A minibinder against NADH-quinone oxidoreductase subunit E

The starting design is an 85-residue helical minibinder that rests its third and fourth helices against NADH-quinone oxidoreductase subunit E from Parvularculaceae. All structures and binding effects described here are model predictions, not experimental findings.

Target sequence: MTLASIIEPYVGKTGGLISALHAVQKEHGFLPEDTEAVAADVFNLTRAEVKGVISFYHDFKRAPQGETVVRVCAAEACQATGGRALVAALEKKFALKMGDTSASKDLTLEPVYCLGLCSCAPSAMVGDRLVARANADKIGAVVEKTKKERAS

Starting binder sequence: SILRRIEKIFKKDPKRFYEMFLRYLYSYVFANAGNSRKLRRMLFRMLRRLRRLLARPGLSKESKEYIYELIFIVVRRLIRIEAAQ

Predicted structure:
């Protein structure tokens, strides 16, 4: 589907711009480079207005992500309770830096802020699964389980 | 605080929440038109609270759409403040 064809149905609807951007991201996994220009044209907005929404909202991705996404809490409280050591262990385990996607596109490591689980720190997510009191072995096991479930 | 009182309405009546939030936003912008720093600070606070509401489980599609519209309106105002500097 073209970007315009995905975006056009949301014109005139309450919350239409952000709903359209979510629809683009659902279709492509991220917001392609020309999304701002197409959305601005379709909604009769400036590119600055569309870019502002993308930048301030924070839920949108500008690049493809791996099939499995591991998110590690980077909140200050979590970093003080072993989060830095967890990041280091994960980078070593997966041979990736925080913020990177593997060459095979099977895994992304990225930071996340404020999971609301300071009492369960360090915390992480593998896809939409929460891992409380996380360590590299627990996260690795959940990653493998997720891969096996996807392959079924 | 006024934002917290408005937020209590959200679950029971998202449309009324939207209307009250918008009224408060425009009143605050009007009252503080000459104080960009104060206005910018409140607009970021509004964004944080709107994002927090979106993170709640069990939101209806209608409730999400109202929040999306408010975020868009707040962001447009922030852009105007940034452009004026």
């Amino acid at each position: 589907m073209t970007l315009a064809s995905i975006i056009e149905p949301y014109v005139g609807k309450t919350g239409g711009l952000i709903s359209a951007l979510h629809a683009v991201q659902k279709e492509h996994g991220f917001l392609p480079e020309d999304t701002e220009a197409v959305a601005a044209d379709v909604f009769n907005l400036t590119r600055a207005e569309v870019k502002g929404v993308i930048s301030f909202y924070h839920d949108f991705k500008r690049a493809p992500q791996g099939e499995t996404v591991v998110r590690v809490c980077a909140a200050e409280a979590c970093q003080a309770t072993g989060g830095r050591a967890l990041v280091a262990a994960l980078e070593k385990k997966f041979a990736l830096k925080m913020g990177d996607t593997s060459a095979s596109k099977d895994l992304t490591l990225e930071p996340v802020y404020c999971l609301g689980l300071c009492s369960c720190a360090p915390s992480a997510m593998v896809g939409d699964r929460l891992v409380a009191r996380a360590n590299a072995d627990k996260i690795g096991a959940v990653v493998e389980k997720t891969k096996k479930e996807r392959a079924s | 605080s006024i934002l917290r009182r408005i937020e209590k309405i959200f679950k029971k009546d998202p449309k009324r929440f939207y209307e009250m939030f918008l009224r408060y936003l425009y009143s605050y912008v009007f009252a503080n038109a000459g104080n960009s720093r104060k206005l910018r600070r409140m607009l970021f606070r509004m964004l944080r609270r709107l994002r927090r509401l979106l993170a709640r489980p069990g939101l209806s599609k209608e409730s999400k759409e109202y929040i999306y519209e408010l975020i868009f309106i707040v962001v447009r105002r922030l852009i105007r403040i940034e452009a004026a500097q």

On binder helix 3, F44 and L47 lie against target F56, and L54 meets target Y57. Binder R51 hydrogen-bonds to the backbone of target F56 and leans on H58 in the adjoining loop. On helix 4, Y66 and E69 meet the target loop around T14, Y68 covers target G15, I18, S19 and H22, and I71, F72 and V75 occupy a largely nonpolar surface. Binder R76 and I79 reach target E49, the arginine through a salt bridge.

Each mutant is made from and compared with the parent sequence, meaning the best design up to that point. Substitutions always refer to the binder.

With R51L, predicted affinity for the target falls sharply. Leucine has no side-chain donor to replace the arginine's hydrogen bond to the backbone of target F56, and it has less reach toward target H58. These are plausible causes, although the mutant cannot be placed reliably on the target. The parent sequence keeps R51.

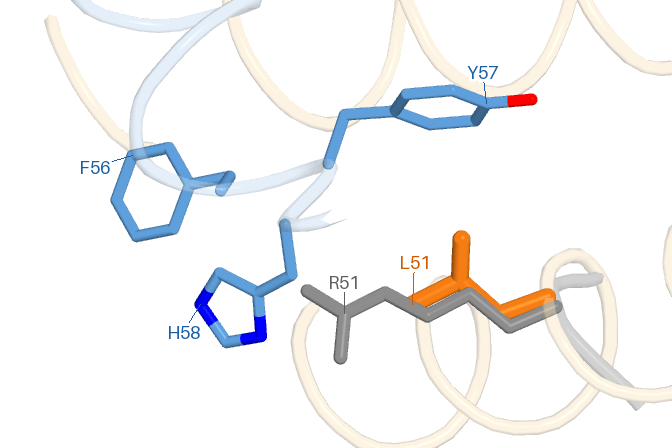
R51L overlaid on the parent pose near target F56, Y57 and H58, with the old side chain gray, the new one orange and target residues blue. The close-ups each come from a single predicted structure, whose polar contacts are dashed; the text goes by what most predictions agree on, which may be fewer bonds.

The modelled effect of Y68D is to improve target engagement. The tyrosine on helix 4 spreads over target G15, I18, S19 and H22, whereas the aspartate sits against target I18 and Y57 and hydrogen-bonds to Y57. A carboxylate is a good acceptor for a tyrosine hydroxyl, and this bond may be worth more than the ring's broad coverage. Elsewhere, binder R51 and R76 gain contact with target F56 and L45 respectively, while binder E69 and I71 give up their packing against target G15 and I18. Y68D enters the parent sequence.

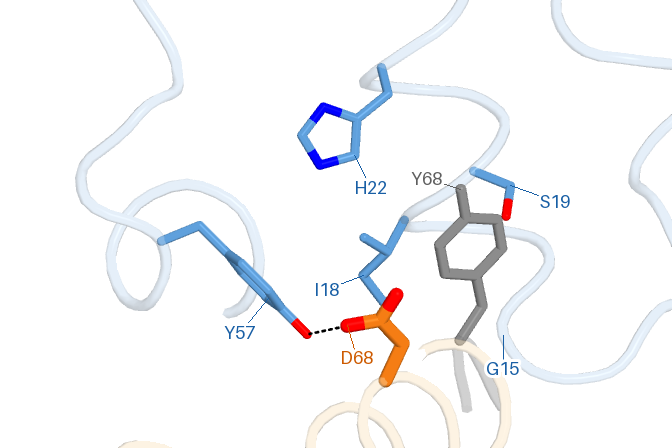
Y68D with target G15, I18, S19, H22 and Y57.

As a result of L54E+I71A+R80E, much of the predicted affinity is lost. In the parent, L54 on helix 3 touches target Y57, while on helix 4, I71 touches target F56 and Y57 and R80 forms a salt bridge with target E49. The mutant has no dependable binding pose. Putting a charge beside an aromatic ring, trimming a hydrophobic side chain and facing one glutamate with another could each contribute. None is kept.

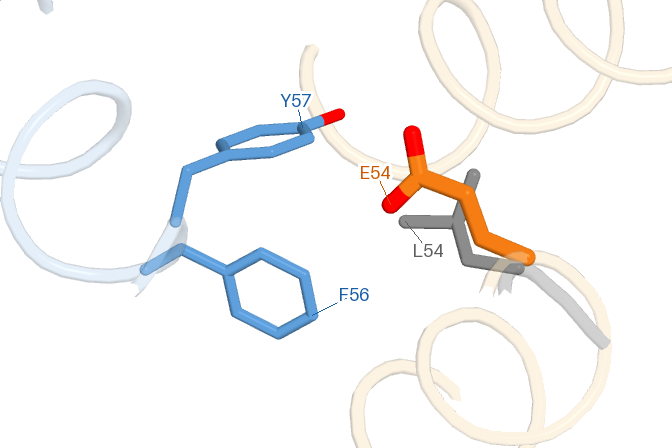
L54E overlaid on the parent pose, with target F56 and Y57.

Against the target, L3F makes for an essentially unchanged binder in the model. The position lies on helix 1, where neither leucine nor phenylalanine makes lasting contact with the target, so the added ring presumably has nothing to engage. The parent sequence keeps L3.

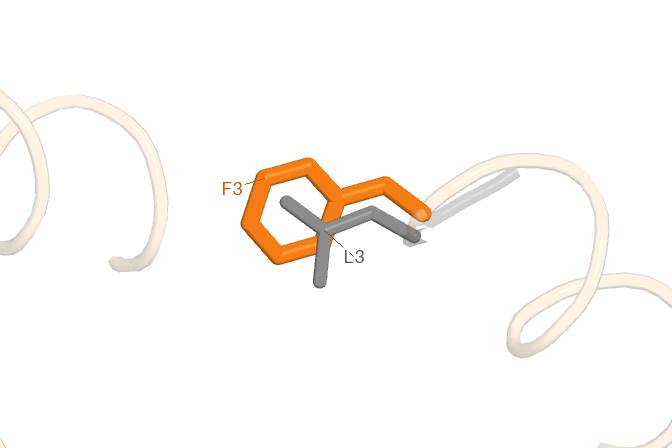
L3F, with no target residue near enough to draw.

With R51H, affinity is expected to drop steeply. Histidine still rests on target F56 and hydrogen-bonds to its backbone, but it lacks the hydrogen bond that arginine makes to target H58 in the current parent. Together with the leucine result, this suggests that the position needs both length and hydrogen-bond donors, so that it can engage F56 and H58 at once. R51 stays.

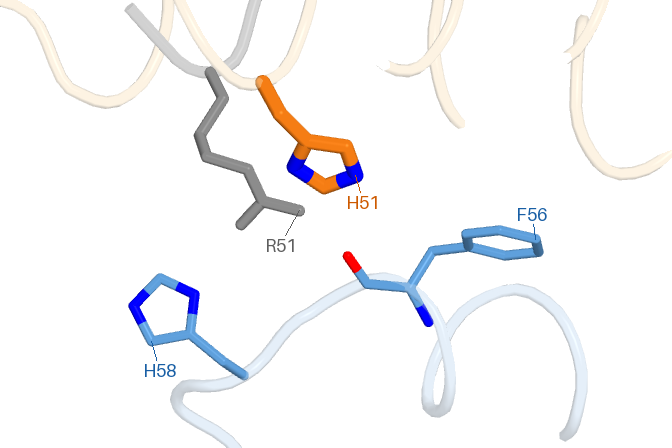
R51H with target F56 and H58.

The predicted effect of D68T is greatly reduced target engagement. No credible bound arrangement emerges, so the threonine's contacts are unknown. It is uncharged and branches close to the backbone, and probably cannot reproduce the aspartate's fit against target I18 or its hydrogen bond to target Y57. Simply being smaller than tyrosine does not appear to be enough, and D68 is retained.

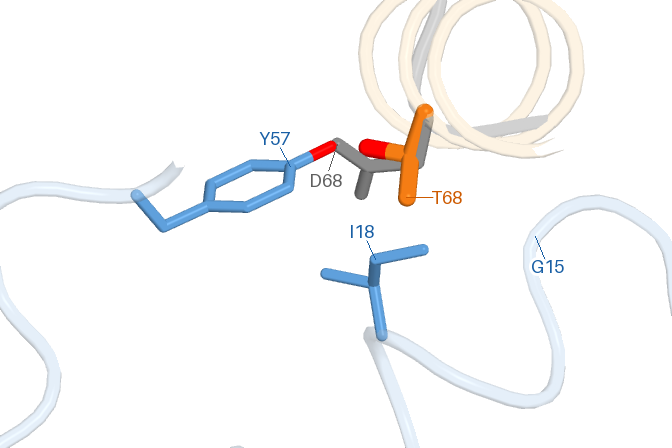
D68T overlaid on the parent pose, with target G15, I18 and Y57.

As a result of P57N+I71Y+V75A, computed affinity suffers a large loss. Binder P57 is a loop residue without stable target contact, whereas I71 lies against target F56 and Y57, and V75 against target G52 and V53. Tyrosine may crowd the aromatic pair, and alanine may leave a gap over the glycine. The mutant's placement is uncertain and the effects cannot be separated. The parent sequence is unchanged.

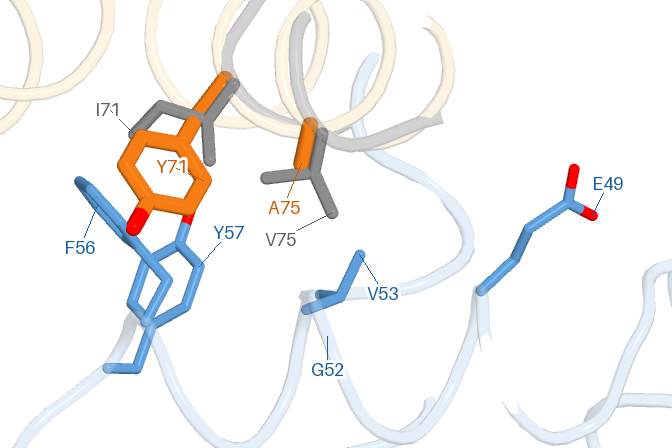
I71Y+V75A overlaid on the parent pose, with target E49, G52, V53, F56 and Y57.

R51K+A55S+V75S makes for a much weaker predicted binder. Its position on the target is unresolved, so any explanation rests on the parent's contacts. Lysine keeps the charge of R51 but lacks the branched guanidinium group suited to bonding with both target F56 and H58. Serine at 75 brings a small polar group to target G52 and V53, while A55 on helix 3 only grazes target L115. The changes at 51 and 75 are the likelier causes, and the set is dropped.

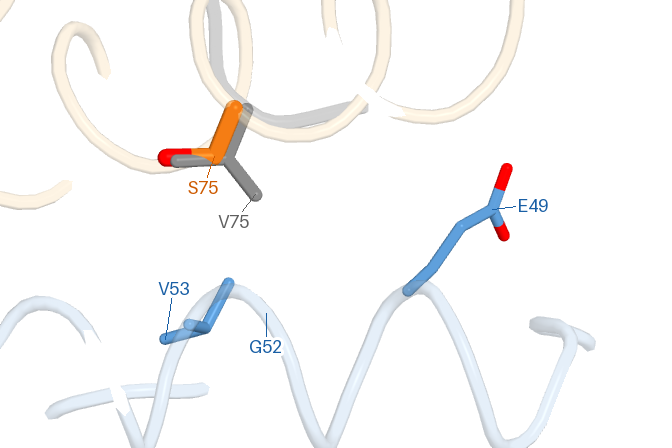
V75S overlaid on the parent pose, with target E49, G52 and V53.

With A55M+R76F+R80I, modelled affinity decreases greatly. Both arginines on helix 4 form salt bridges with target E49 in the parent, and R76 also lies along target L45. Hydrophobic replacements would leave that carboxylate without its partners, which may explain the result. The model gives no trustworthy pose, however, and the bulkier methionine at 55 could also matter. These substitutions are not carried forward.

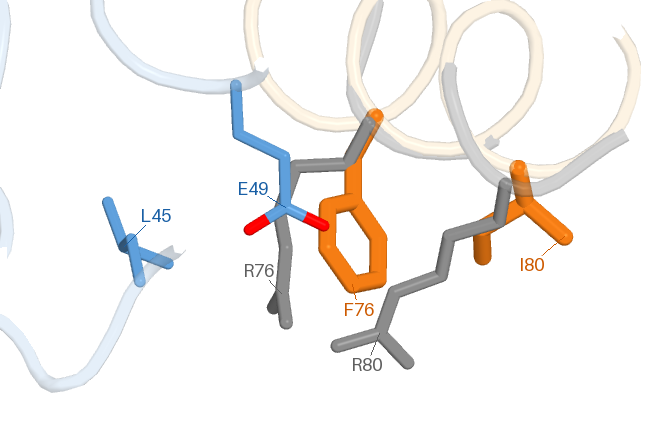
R76F+R80I overlaid on the parent pose, with target L45 and E49.

The computed effect of K64I is reduced target engagement. The lysine on helix 4 only brushes target I18 and H22, and the isoleucine makes no persistent contact. So small a difference in contacts does not readily explain the loss. K64 stays.

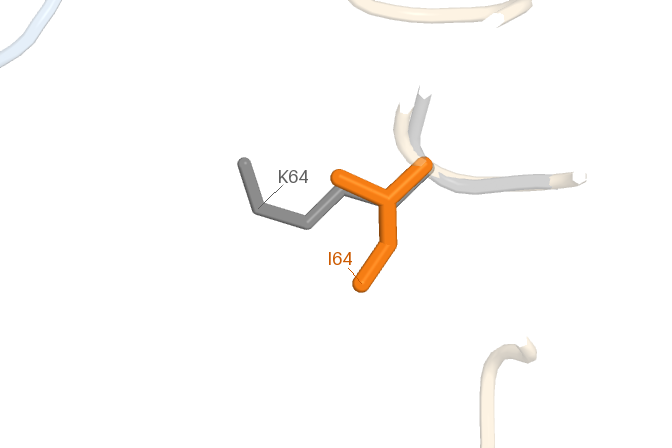
K64I with the parent overlaid on the mutant pose and no target residue near enough to draw.

As a result of L47V, predicted affinity is lower. Both side chains touch target F56 from helix 3, but the packing around that ring shifts: binder F44 and V75 come into contact with it and binder I71 loses contact. The shorter, beta-branched valine may support the ring less well, and it is generally less favorable in a helix. The parent sequence keeps L47.

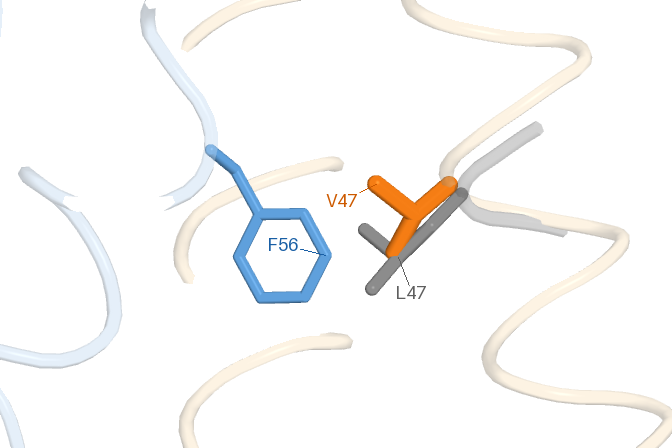
L47V with target F56.

Against the target, E69V+I71V+F72I makes for a far poorer binder in the prediction. Valine at 69 still touches target T14 but cannot make the glutamate's hydrogen bond to the backbone of target G15. Valine at 71 keeps contact with target F56 and Y57, and isoleucine at 72 keeps target L17 but trades L45 for I18. Binder Y66 also leaves target T14, while binder L54 gains target F56. A looser hold on the T14 loop and the lost reach to L45 are reasonable explanations, though neither is tested alone. The set is discarded.

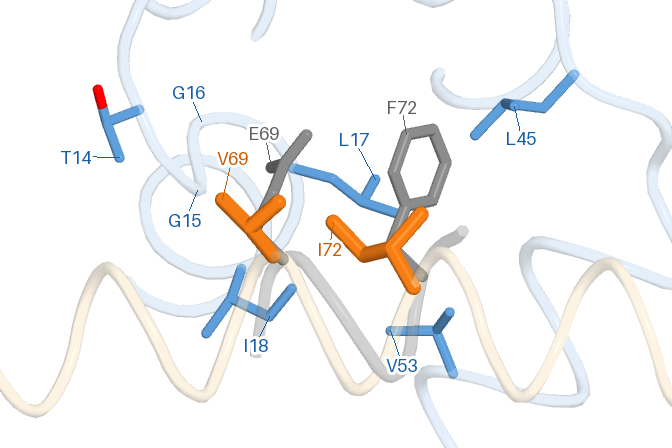
E69V+F72I with target T14, G15, G16, L17, I18, L45 and V53.

With E65A+V74S+V75I, affinity for the target is predicted to increase. All three lie on helix 4. Alanine at 65 touches target T14 as the glutamate does, and position 74 makes no sustained target contact with either residue. Isoleucine at 75 keeps target G52 and V53 and extends to F56, so its extra carbon may better fill the hollow beside the glycine. That is the clearest change in contacts, but the gain belongs to the group, and all three join Y68D in the parent sequence.

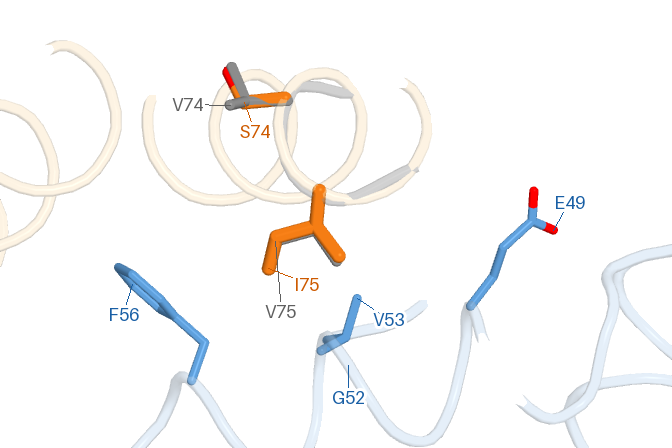
V74S+V75I with target E49, G52, V53 and F56.

The modelled effect of D68Y+S74V+I75V is a steep decline in target engagement. This mutant amounts to the starting design with only E65A. The tyrosine covers target G15, I18, S19, H22 and Y57, hydrogen-bonding to H22 instead of Y57, and valine at 75 touches the same residues as isoleucine. Binder R51 and I71 lose their packing against target F56, and binder R76 leaves target L45, although binder F44, E69 and I71 gain target F56, G15 and I18 respectively. The result fits the earlier preference for aspartate at 68, without isolating it from the other reversions. The parent sequence stands.

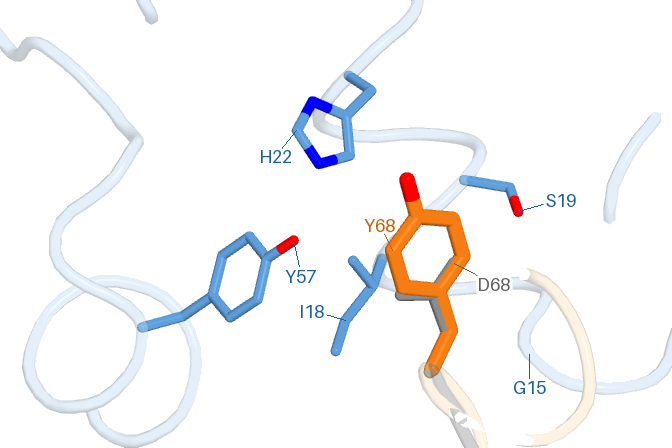
D68Y with the parent overlaid on the mutant pose, showing target G15, I18, S19, H22 and Y57.

As a result of I79T, predicted affinity is neither appreciably gained nor lost. Threonine on helix 4 keeps the isoleucine's contact with target E49 and adds target A48. Beside a charged residue, a small polar side chain apparently serves about as well as a hydrophobic one. I79 remains in the parent sequence.

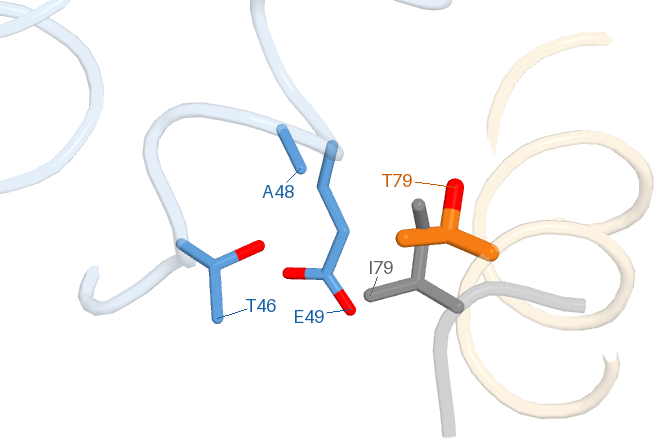
I79T with target T46, A48 and E49.

L39I makes for a binder of about the same expected strength. Although the position is on helix 3, neither side chain stays in contact with the target, and exchanging these similar hydrophobic residues seems to matter little. The substitution is not adopted.

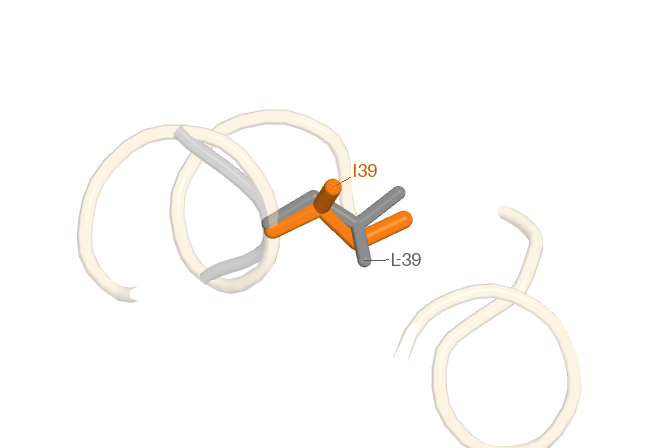
L39I, with no target residue near enough to draw.

With L47I+K64L+I79H, computed affinity falls a long way. Isoleucine at 47 still meets target F56, leucine at 64 loses the lysine's faint contact with target I18 and H22, and histidine at 79 touches target A48 as well as E49. Binder R76 loses both its salt bridge to target E49 and its contact with target L45. Since threonine is tolerated at 79, the larger histidine may be displacing that arginine. Other substitutions at 47 and 64 are unfavorable on their own, however, so the cost may be shared. None is kept.

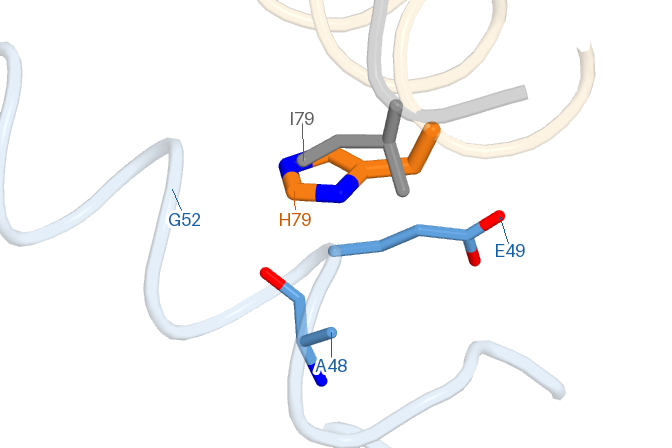
I79H with target A48, E49 and G52.

The best design overall is the starting sequence with E65A+Y68D+V74S+V75I. It is predicted to bind better than the start, and its interface is modelled with confidence.

Final binder sequence: SILRRIEKIFKKDPKRFYEMFLRYLYSYVFANAGNSRKLRRMLFRMLRRLRRLLARPGLSKESKAYIDELIFISIRRLIRIEAAQ

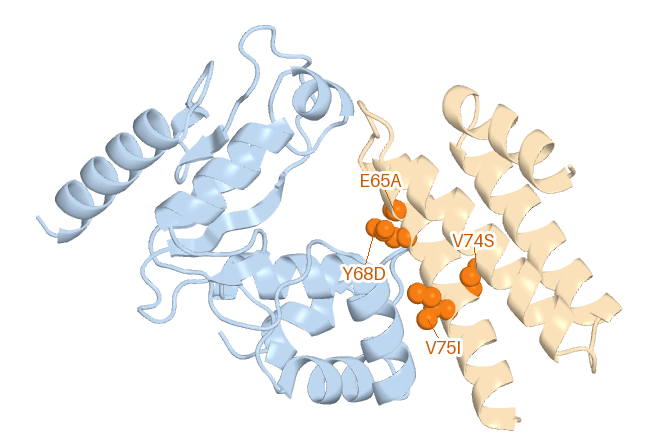
The final complex, with the target pale blue, the binder pale orange and side chains that differ from the start shown as orange spheres.

The predictions favor a binder that covers the target's nonpolar surface with closely fitted hydrophobic side chains. Binder L47, L54, I71 and I75 surround target F56 and Y57, with I75 also covering target G52 and V53, and binder F72 spans target L17 and L45. Leucine is preferred to valine at 47. The evidence for the other residues in this group comes from combined substitutions and is less specific.

Around that surface, the predictions favor precisely placed polar groups. The best supported are arginine at 51, bonding to the target F56 backbone and H58, and aspartate at 68, bonding to target Y57. Combined mutants also point to glutamate at 69 for the target G15 backbone and arginine at 76 for target E49. Lysine is preferred to isoleucine at 64 for unclear reasons, while binder positions 3, 39 and 79 tolerate the single substitutions tried.

The changes to avoid, on these predictions, are replacing R51, putting tyrosine or threonine at 68, and probably making the central hydrophobic residues smaller or polar, or removing the positive charge opposite target E49. A side chain that touches more of this target is not necessarily favored over one that makes a well-placed hydrogen bond.